The target is a LytR/AlgR family response regulator transcription factor from Shouchella, possibly just one domain of it. The site consists mostly of strands, with a few loop residues, and mixes hydrophobic and charged side chains.

Target sequence: MKIHVSKNRLFVIKRNQMVVISLNELLYIERIGSRSLIQTCTRMVEVNLSLKQISETLPNNFVRSHKSFIINKERIIEINTLNTNTVECVFEGDKSALLTKNNVDILFS

Starting antibody Fv: VH: EVQLVESGGGLVQPGGSLRLSCAASGFTISSYSMHWVRQAPGKGLEWVASINPKYGSTYYADSVKGRFTISADTSKNTAYLQMNSLRAEDTAVYYCARLFTADDYYSYESYWGQGTLVTVSS VL: DIQMTQSPSSLSASVGDRVTITCRASQSIMKYLAWYQQKPGKAPKLLIYSTGLLASGVPSRFSGSRSGTDFTLTISSLQPEDFATYYCQQTLSYPLTFGEGTKVEIK

The two are predicted to dock like this:
């Protein structure tokens, strides 16, 4: 499985299909086990690449917010405290990702 | 194949001590948080303690804090629960487990041992 | 601490019935909710993690959903092997609290 970014689109190349994702619609990417789950406004696309590998292809508005998340900081709606070390980044459609409090400054760069 | 095997349970009087062991195979415990969960006879599941092996961080339920100590020996691939000042309400089957949590994202499955019975009775 | 309120405590159902079990968190846990099945004398078995992701080997008749802090486990068509006790657990933060359990019995 391979990914490419061109002209604000992420191309996910699978065995028998190519999934095309607008980077504007991409909310966050979550790592669970050996899988990375790309979450958009309307769908979730699974890839078998690490967050590091995916991050190397993405523009600067996509930031590593947590060991398990890459977020599109341009799509954050609100940020809520969860506990002493983490906050919730809220996206449209009742979707959320984690942000380590030590990393809050990356939202402002 | 992932396997967890608990041992060290038994009958003990109130105020006594026991040490439970959880021998792991099929994975390296230094890479995953390890948990103890107990179940009193006829009751539900209660989380007891956890250890994060990367940082050595430990966490305890309020009901056992100060009396129980979780530890890990990575050279033996084994987690331990030292239980001191045991009370009747500590009577339960004790499970060791590897669980998916927000901080342990590479643990996308859970694995449980078969449990070891601890009975605290006069 | 996050309290997990599970309901009902027990239910009776027939093979083929649609079964719904609920779990309410006392505060936001995002999607970090797991469901376990436990049969007498056995360790718990993971059914669902992260609200709706099926664990390996779990039949598709099991599903999970969320509305805010309310979580639902659904068995679309109950099978003989599904008579068991079910627990939810929040997996966001310590202490990793469980619901009180729901016993599903033959009607």

HC and LC mark the binder's heavy and light chains, and residues without a chain label belong to the target. Numbering is sequential along each chain. All structures and outcomes here are computed predictions, and none has been measured.

## Step 1: HC D103G

Problem: HC D103, in CDR-H3, hydrogen-bonds through its backbone to target K67. What does HC D103G do?

Solution: Predicted affinity decreases, so the starting design stays. No reliable pose emerges; glycine may make the loop too flexible.

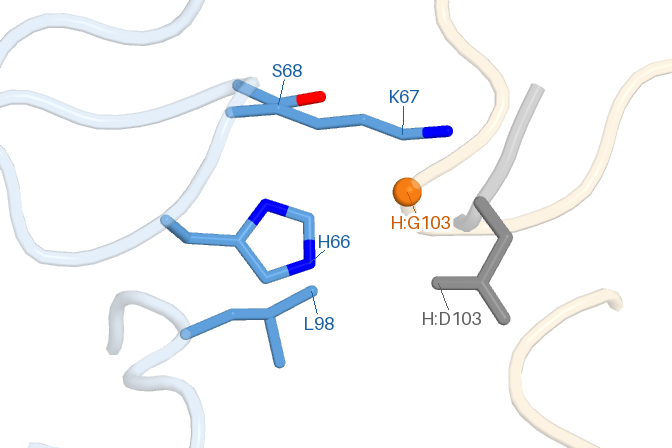
HC D103G beside target H66, K67, S68 and L98, with the old side chain gray, the new orange and the target blue. Here and below, any dashes link polar atoms that lie close in one sampled model; a bond that most other predictions lack is treated as absent in the text.

## Step 2: LC S93D

Problem: LC S93, in CDR-L3, grazes target N83. Does adding charge with LC S93D matter?

Solution: Predicted binding is about the same, and the substitution is dropped. Aspartate also only grazes N83, while LC Y49 loses its packing on I32.

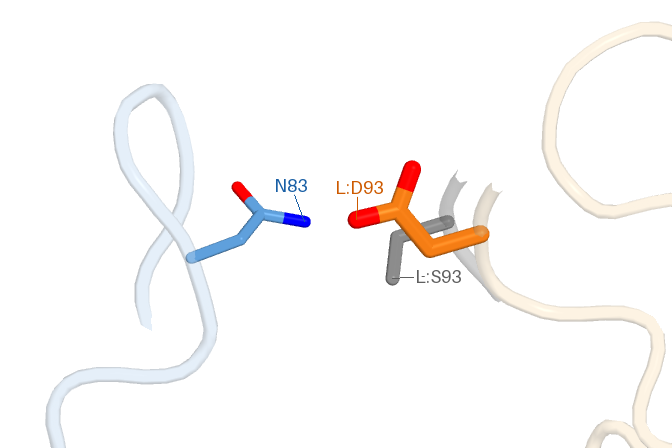
LC S93D beside target N83.

## Step 3: HC Y106L and LC K31H

Problem: HC Y106, in CDR-H3, brushes target G33, and LC K31, in CDR-L1, forms a salt bridge with E30. How do leucine and histidine compare?

Solution: The modelled interaction gets much stronger, making this the best design so far. HC L106 packs against G33, while LC H31 hydrogen-bonds to E30 and packs against E30 and F69. LC S28 gains a hydrogen bond to E88, and LC Y49 loses its packing on I32. Histidine may suit this spot by offering both a polar group and a ring, but neither substitution is tested alone.

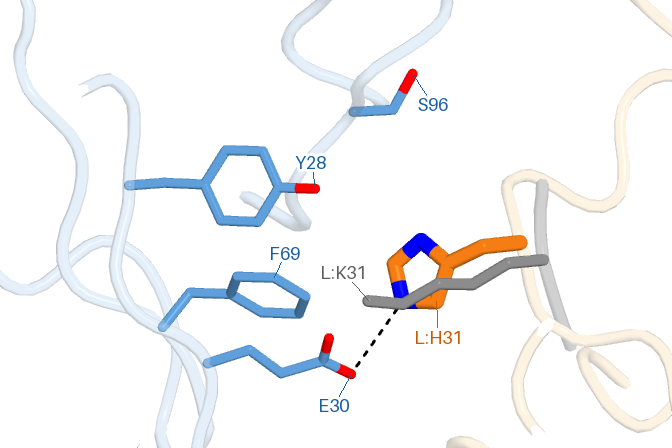
LC K31H among target Y28, E30, F69 and S96.

## Step 4: LC L92Y

Problem: LC L92, in CDR-L3, rests against target L82. What happens with tyrosine here?

Solution: The variant is predicted to bind far worse and is discarded. It has no dependable pose, perhaps because the ring is too bulky.

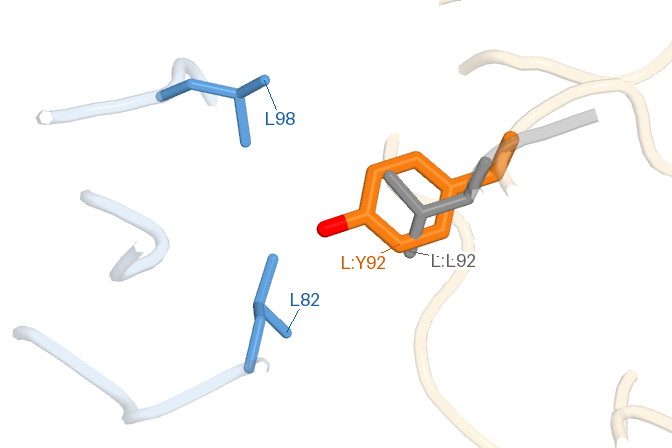
LC L92Y near target L82 and L98.

## Step 5: HC Y105P and HC L106V

Problem: HC Y105 lies against target R31, K67 and S68 and shares a backbone hydrogen bond with G33, where HC L106 also packs. What follows from proline and valine?

Solution: Predicted affinity hardly moves, and neither is kept. HC P105 loses the packing but retains the backbone bond, while HC V106 only skims G33. That bond may matter more than the ring.

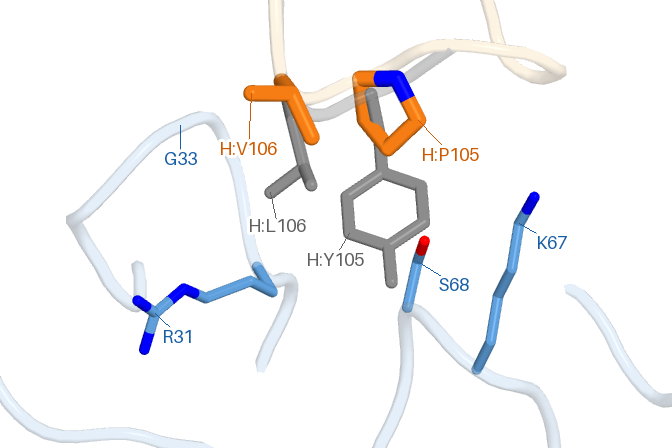
HC Y105P and HC L106V with target R31, G33, K67 and S68.

## Step 6: HC Y108Q and LC Y49W

Problem: HC Y108, in CDR-H3, packs against target I32 and G33, and framework residue LC Y49 grazes I32. How do glutamine and tryptophan fare?

Solution: Predicted affinity decreases sharply, so both are dropped. HC Q108 keeps the packing and adds a hydrogen bond to R35, and LC W49 packs against I32. These contacts do not explain the loss.

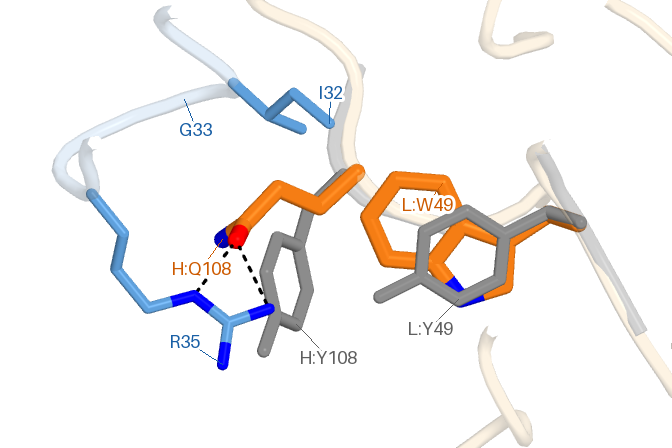
HC Y108Q and LC Y49W with target I32, G33 and R35.

## Step 7: HC Y108L and LC L92V

Problem: HC Y108 sits against target I32 and G33, and LC L92 against L82. What does shrinking both do?

Solution: The modelled interaction gets weaker, and the pair is set aside. Both positions keep their partners, and the LC V92 backbone and LC S93 gain hydrogen bonds to N83. However, LC M30 loses its packing on L82, a possible cause.

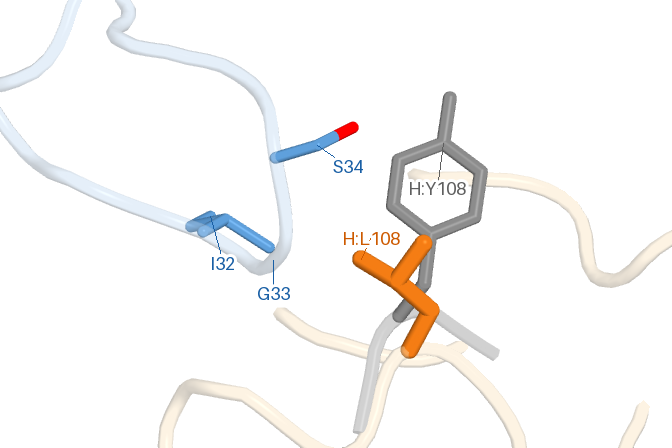
HC Y108L near target I32, G33 and S34.

## Step 8: HC Y108D

Problem: HC Y108D puts a short acid in place of the ring lying on target I32 and G33. Which way does the prediction go?

Solution: Predicted affinity increases, and the substitution is carried forward. HC D108 only brushes G33, and HC L106 shifts its packing from G33 to R31. The ring appears dispensable, and negative charge may suit a stretch bearing R31 and R35, though no salt bridge appears.

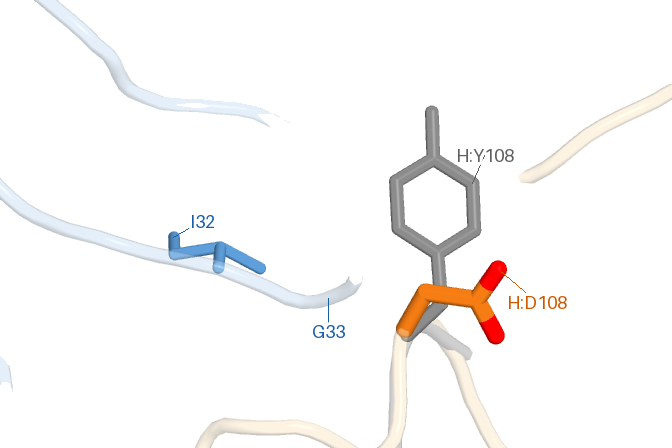
HC Y108D near target I32 and G33.

## Step 9: LC S50D and LC L53A

Problem: In CDR-L2, LC S50 lightly touches target I32, and LC L53 skims I32 and L37. What do aspartate and alanine bring?

Solution: This pair is predicted to bind much worse and is not kept. No trustworthy pose results. Adding charge or removing carbon beside a hydrophobic patch could be responsible.

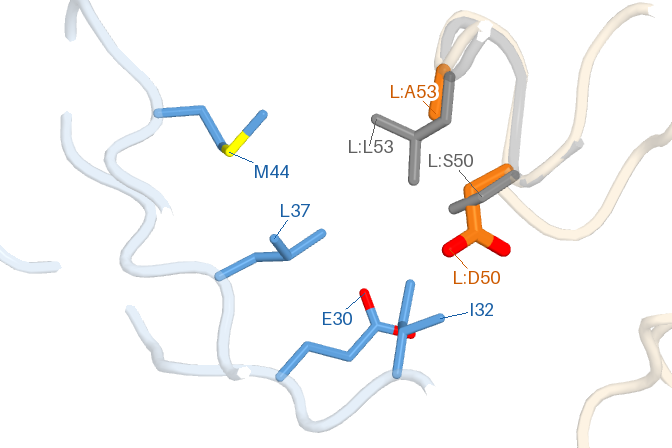
LC S50D and LC L53A laid onto the earlier design's pose, with target E30, I32, L37 and M44.

## Step 10: HC Y55H and HC A102V

Problem: HC Y55, in CDR-H2, grazes target K67, and HC A102, in CDR-H3, grazes L98. What changes with histidine and valine?

Solution: Modelled binding weakens, so the best design so far stands. HC H55 has no stable contact, and HC V102 just reaches K67 and L98. The cost may be indirect, since packing is lost between HC L106 and R31 and between LC H31 and F69.

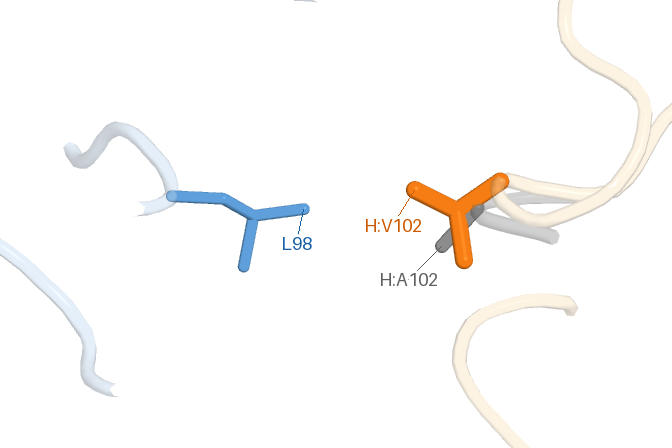
HC A102V beside target L98.

## Step 11: HC F100Y and LC H31I

Problem: HC F100, in CDR-H3, packs against target I32, while LC H31 bonds to E30 and lies against F69. How do tyrosine and isoleucine compare?

Solution: Predicted affinity falls steeply, and both are rejected. There is no reliable pose to inspect. Isoleucine's side chain cannot hydrogen-bond to E30, a plausible cause, but the added hydroxyl could also contribute.

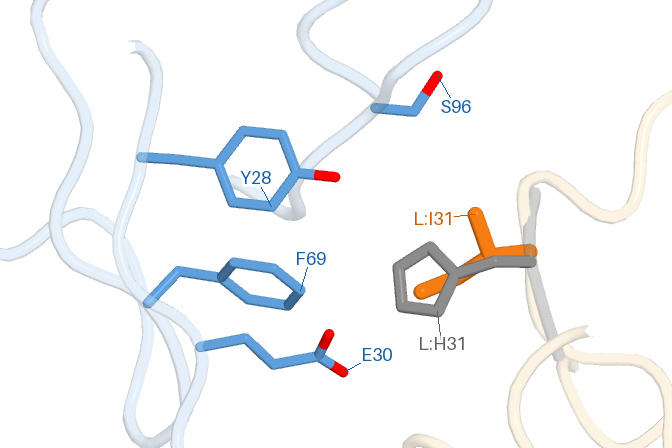
LC H31I among target Y28, E30, F69 and S96.

## Step 12: HC Y55V and LC L53I

Problem: HC Y55 brushes target K67, and LC L53 brushes I32 and L37. Do valine and isoleucine make a difference?

Solution: The modelled interaction is essentially unchanged, and neither is adopted. HC V55 makes no lasting contact, LC I53 keeps both light touches, and HC L106 loses its packing on R31. These peripheral positions seem to allow some variation.

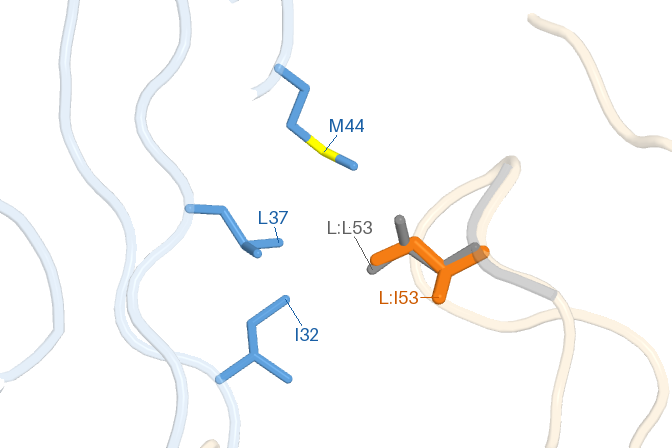
LC L53I near target I32, L37 and M44.

## Step 13: HC S31D

Problem: HC S31, in CDR-H1, has no consistent contact with the target. What does an acid do here?

Solution: Predicted affinity stays about level, and serine remains. Aspartate finds no partner either, probably because it is too distant.

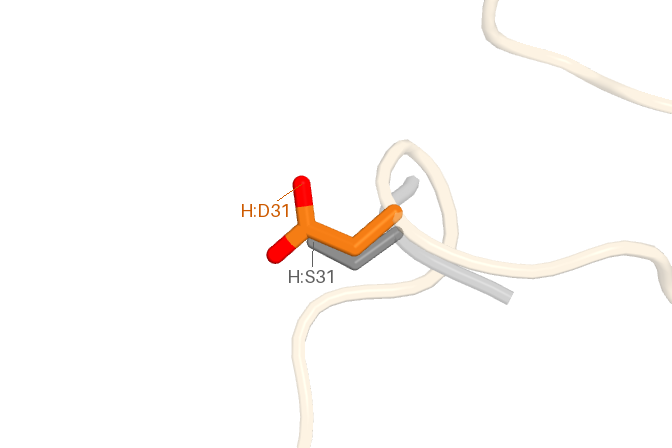
HC S31D, with no target residue close enough to draw.

## Step 14: LC S28L and LC Y49D

Problem: LC S28, in CDR-L1, hydrogen-bonds to target E88, and LC Y49 skims I32 and R35. What comes of leucine and aspartate?

Solution: The modelled interaction gets far weaker, and the pair is discarded. No pose is convincing. Leucine cannot replace serine's hydroxyl, and aspartate may sit poorly beside I32, so either could be at fault.

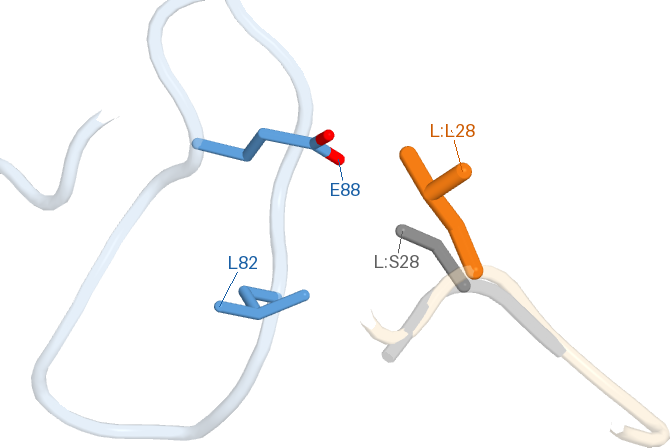
LC S28L laid onto the earlier design's pose, with target L82 and E88.

## Step 15: HC Y55K and LC S93D

Problem: HC Y55 grazes target K67, and LC S93 now lacks a stable contact. What do lysine and aspartate do together?

Solution: The variant is predicted to bind better, and both are kept. LC D93 packs against N83, while HC K55 has no consistent partner. LC S93D alone changes little in the earlier design of step 2, so the gain may depend on the lysine or on the intervening substitutions.

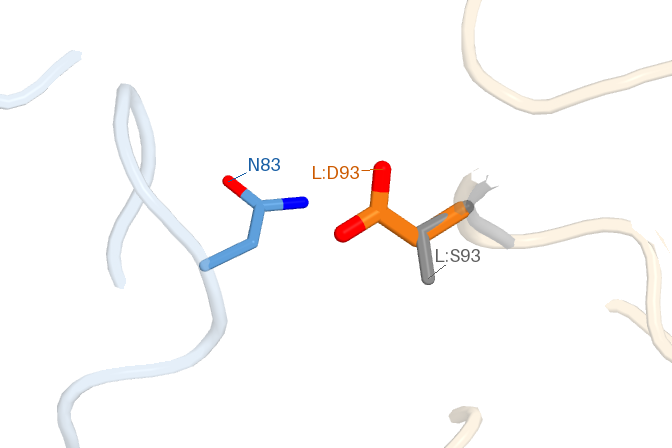
LC S93D next to target N83.

## What the predictions favor

The best design overall carries HC Y55K, HC Y106L, HC Y108D, LC K31H and LC S93D, and is predicted to bind far better than the start.

Final design: VH: EVQLVESGGGLVQPGGSLRLSCAASGFTISSYSMHWVRQAPGKGLEWVASINPKKGSTYYADSVKGRFTISADTSKNTAYLQMNSLRAEDTAVYYCARLFTADDYLSDESYWGQGTLVTVSS VL: DIQMTQSPSSLSASVGDRVTITCRASQSIMHYLAWYQQKPGKAPKLLIYSTGLLASGVPSRFSGSRSGTDFTLTISSLQPEDFATYYCQQTLDYPLTFGEGTKVEIK

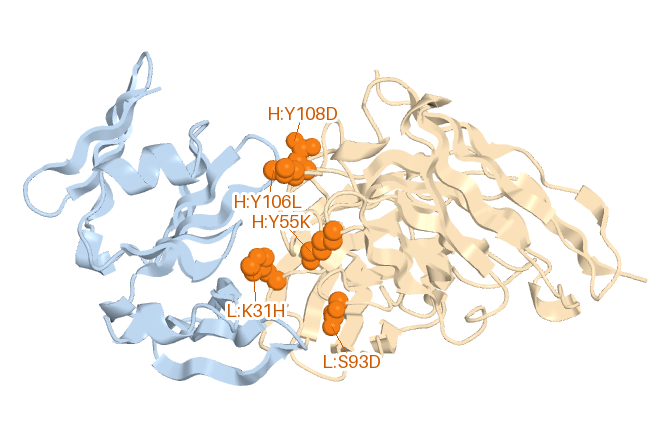
The final complex, with the target pale blue, the binder pale orange and the changed side chains as orange spheres.

In the confidently modelled final interface, CDR-L1 supplies much of the contact. The predictions favor hydrogen-bonding rings at LC H31 and LC Y32 facing target E30, and a small polar side chain at LC S28 facing E88. Aliphatic LC M30 covers L82 and L98, LC L92 joins it on L82, and LC D93 meets N83. From the framework, LC Y49 bonds to R35, and LC R66 and LC G68 bond to D94.

In CDR-H3, the favored arrangement has hydrophobic HC F100 on I32, HC L106 on R31 and a small acid at HC 108. HC 105 bonds to G33 through its backbone, and its ring appears replaceable.

The predictions argue against glycine at HC 103 and tyrosine at LC 92. Paired substitutions suggest, less firmly, avoiding acids at LC 49 and LC 50 beside I32, and purely hydrophobic side chains at LC 28 and LC 31, where the target's glutamates call for hydrogen-bond donors.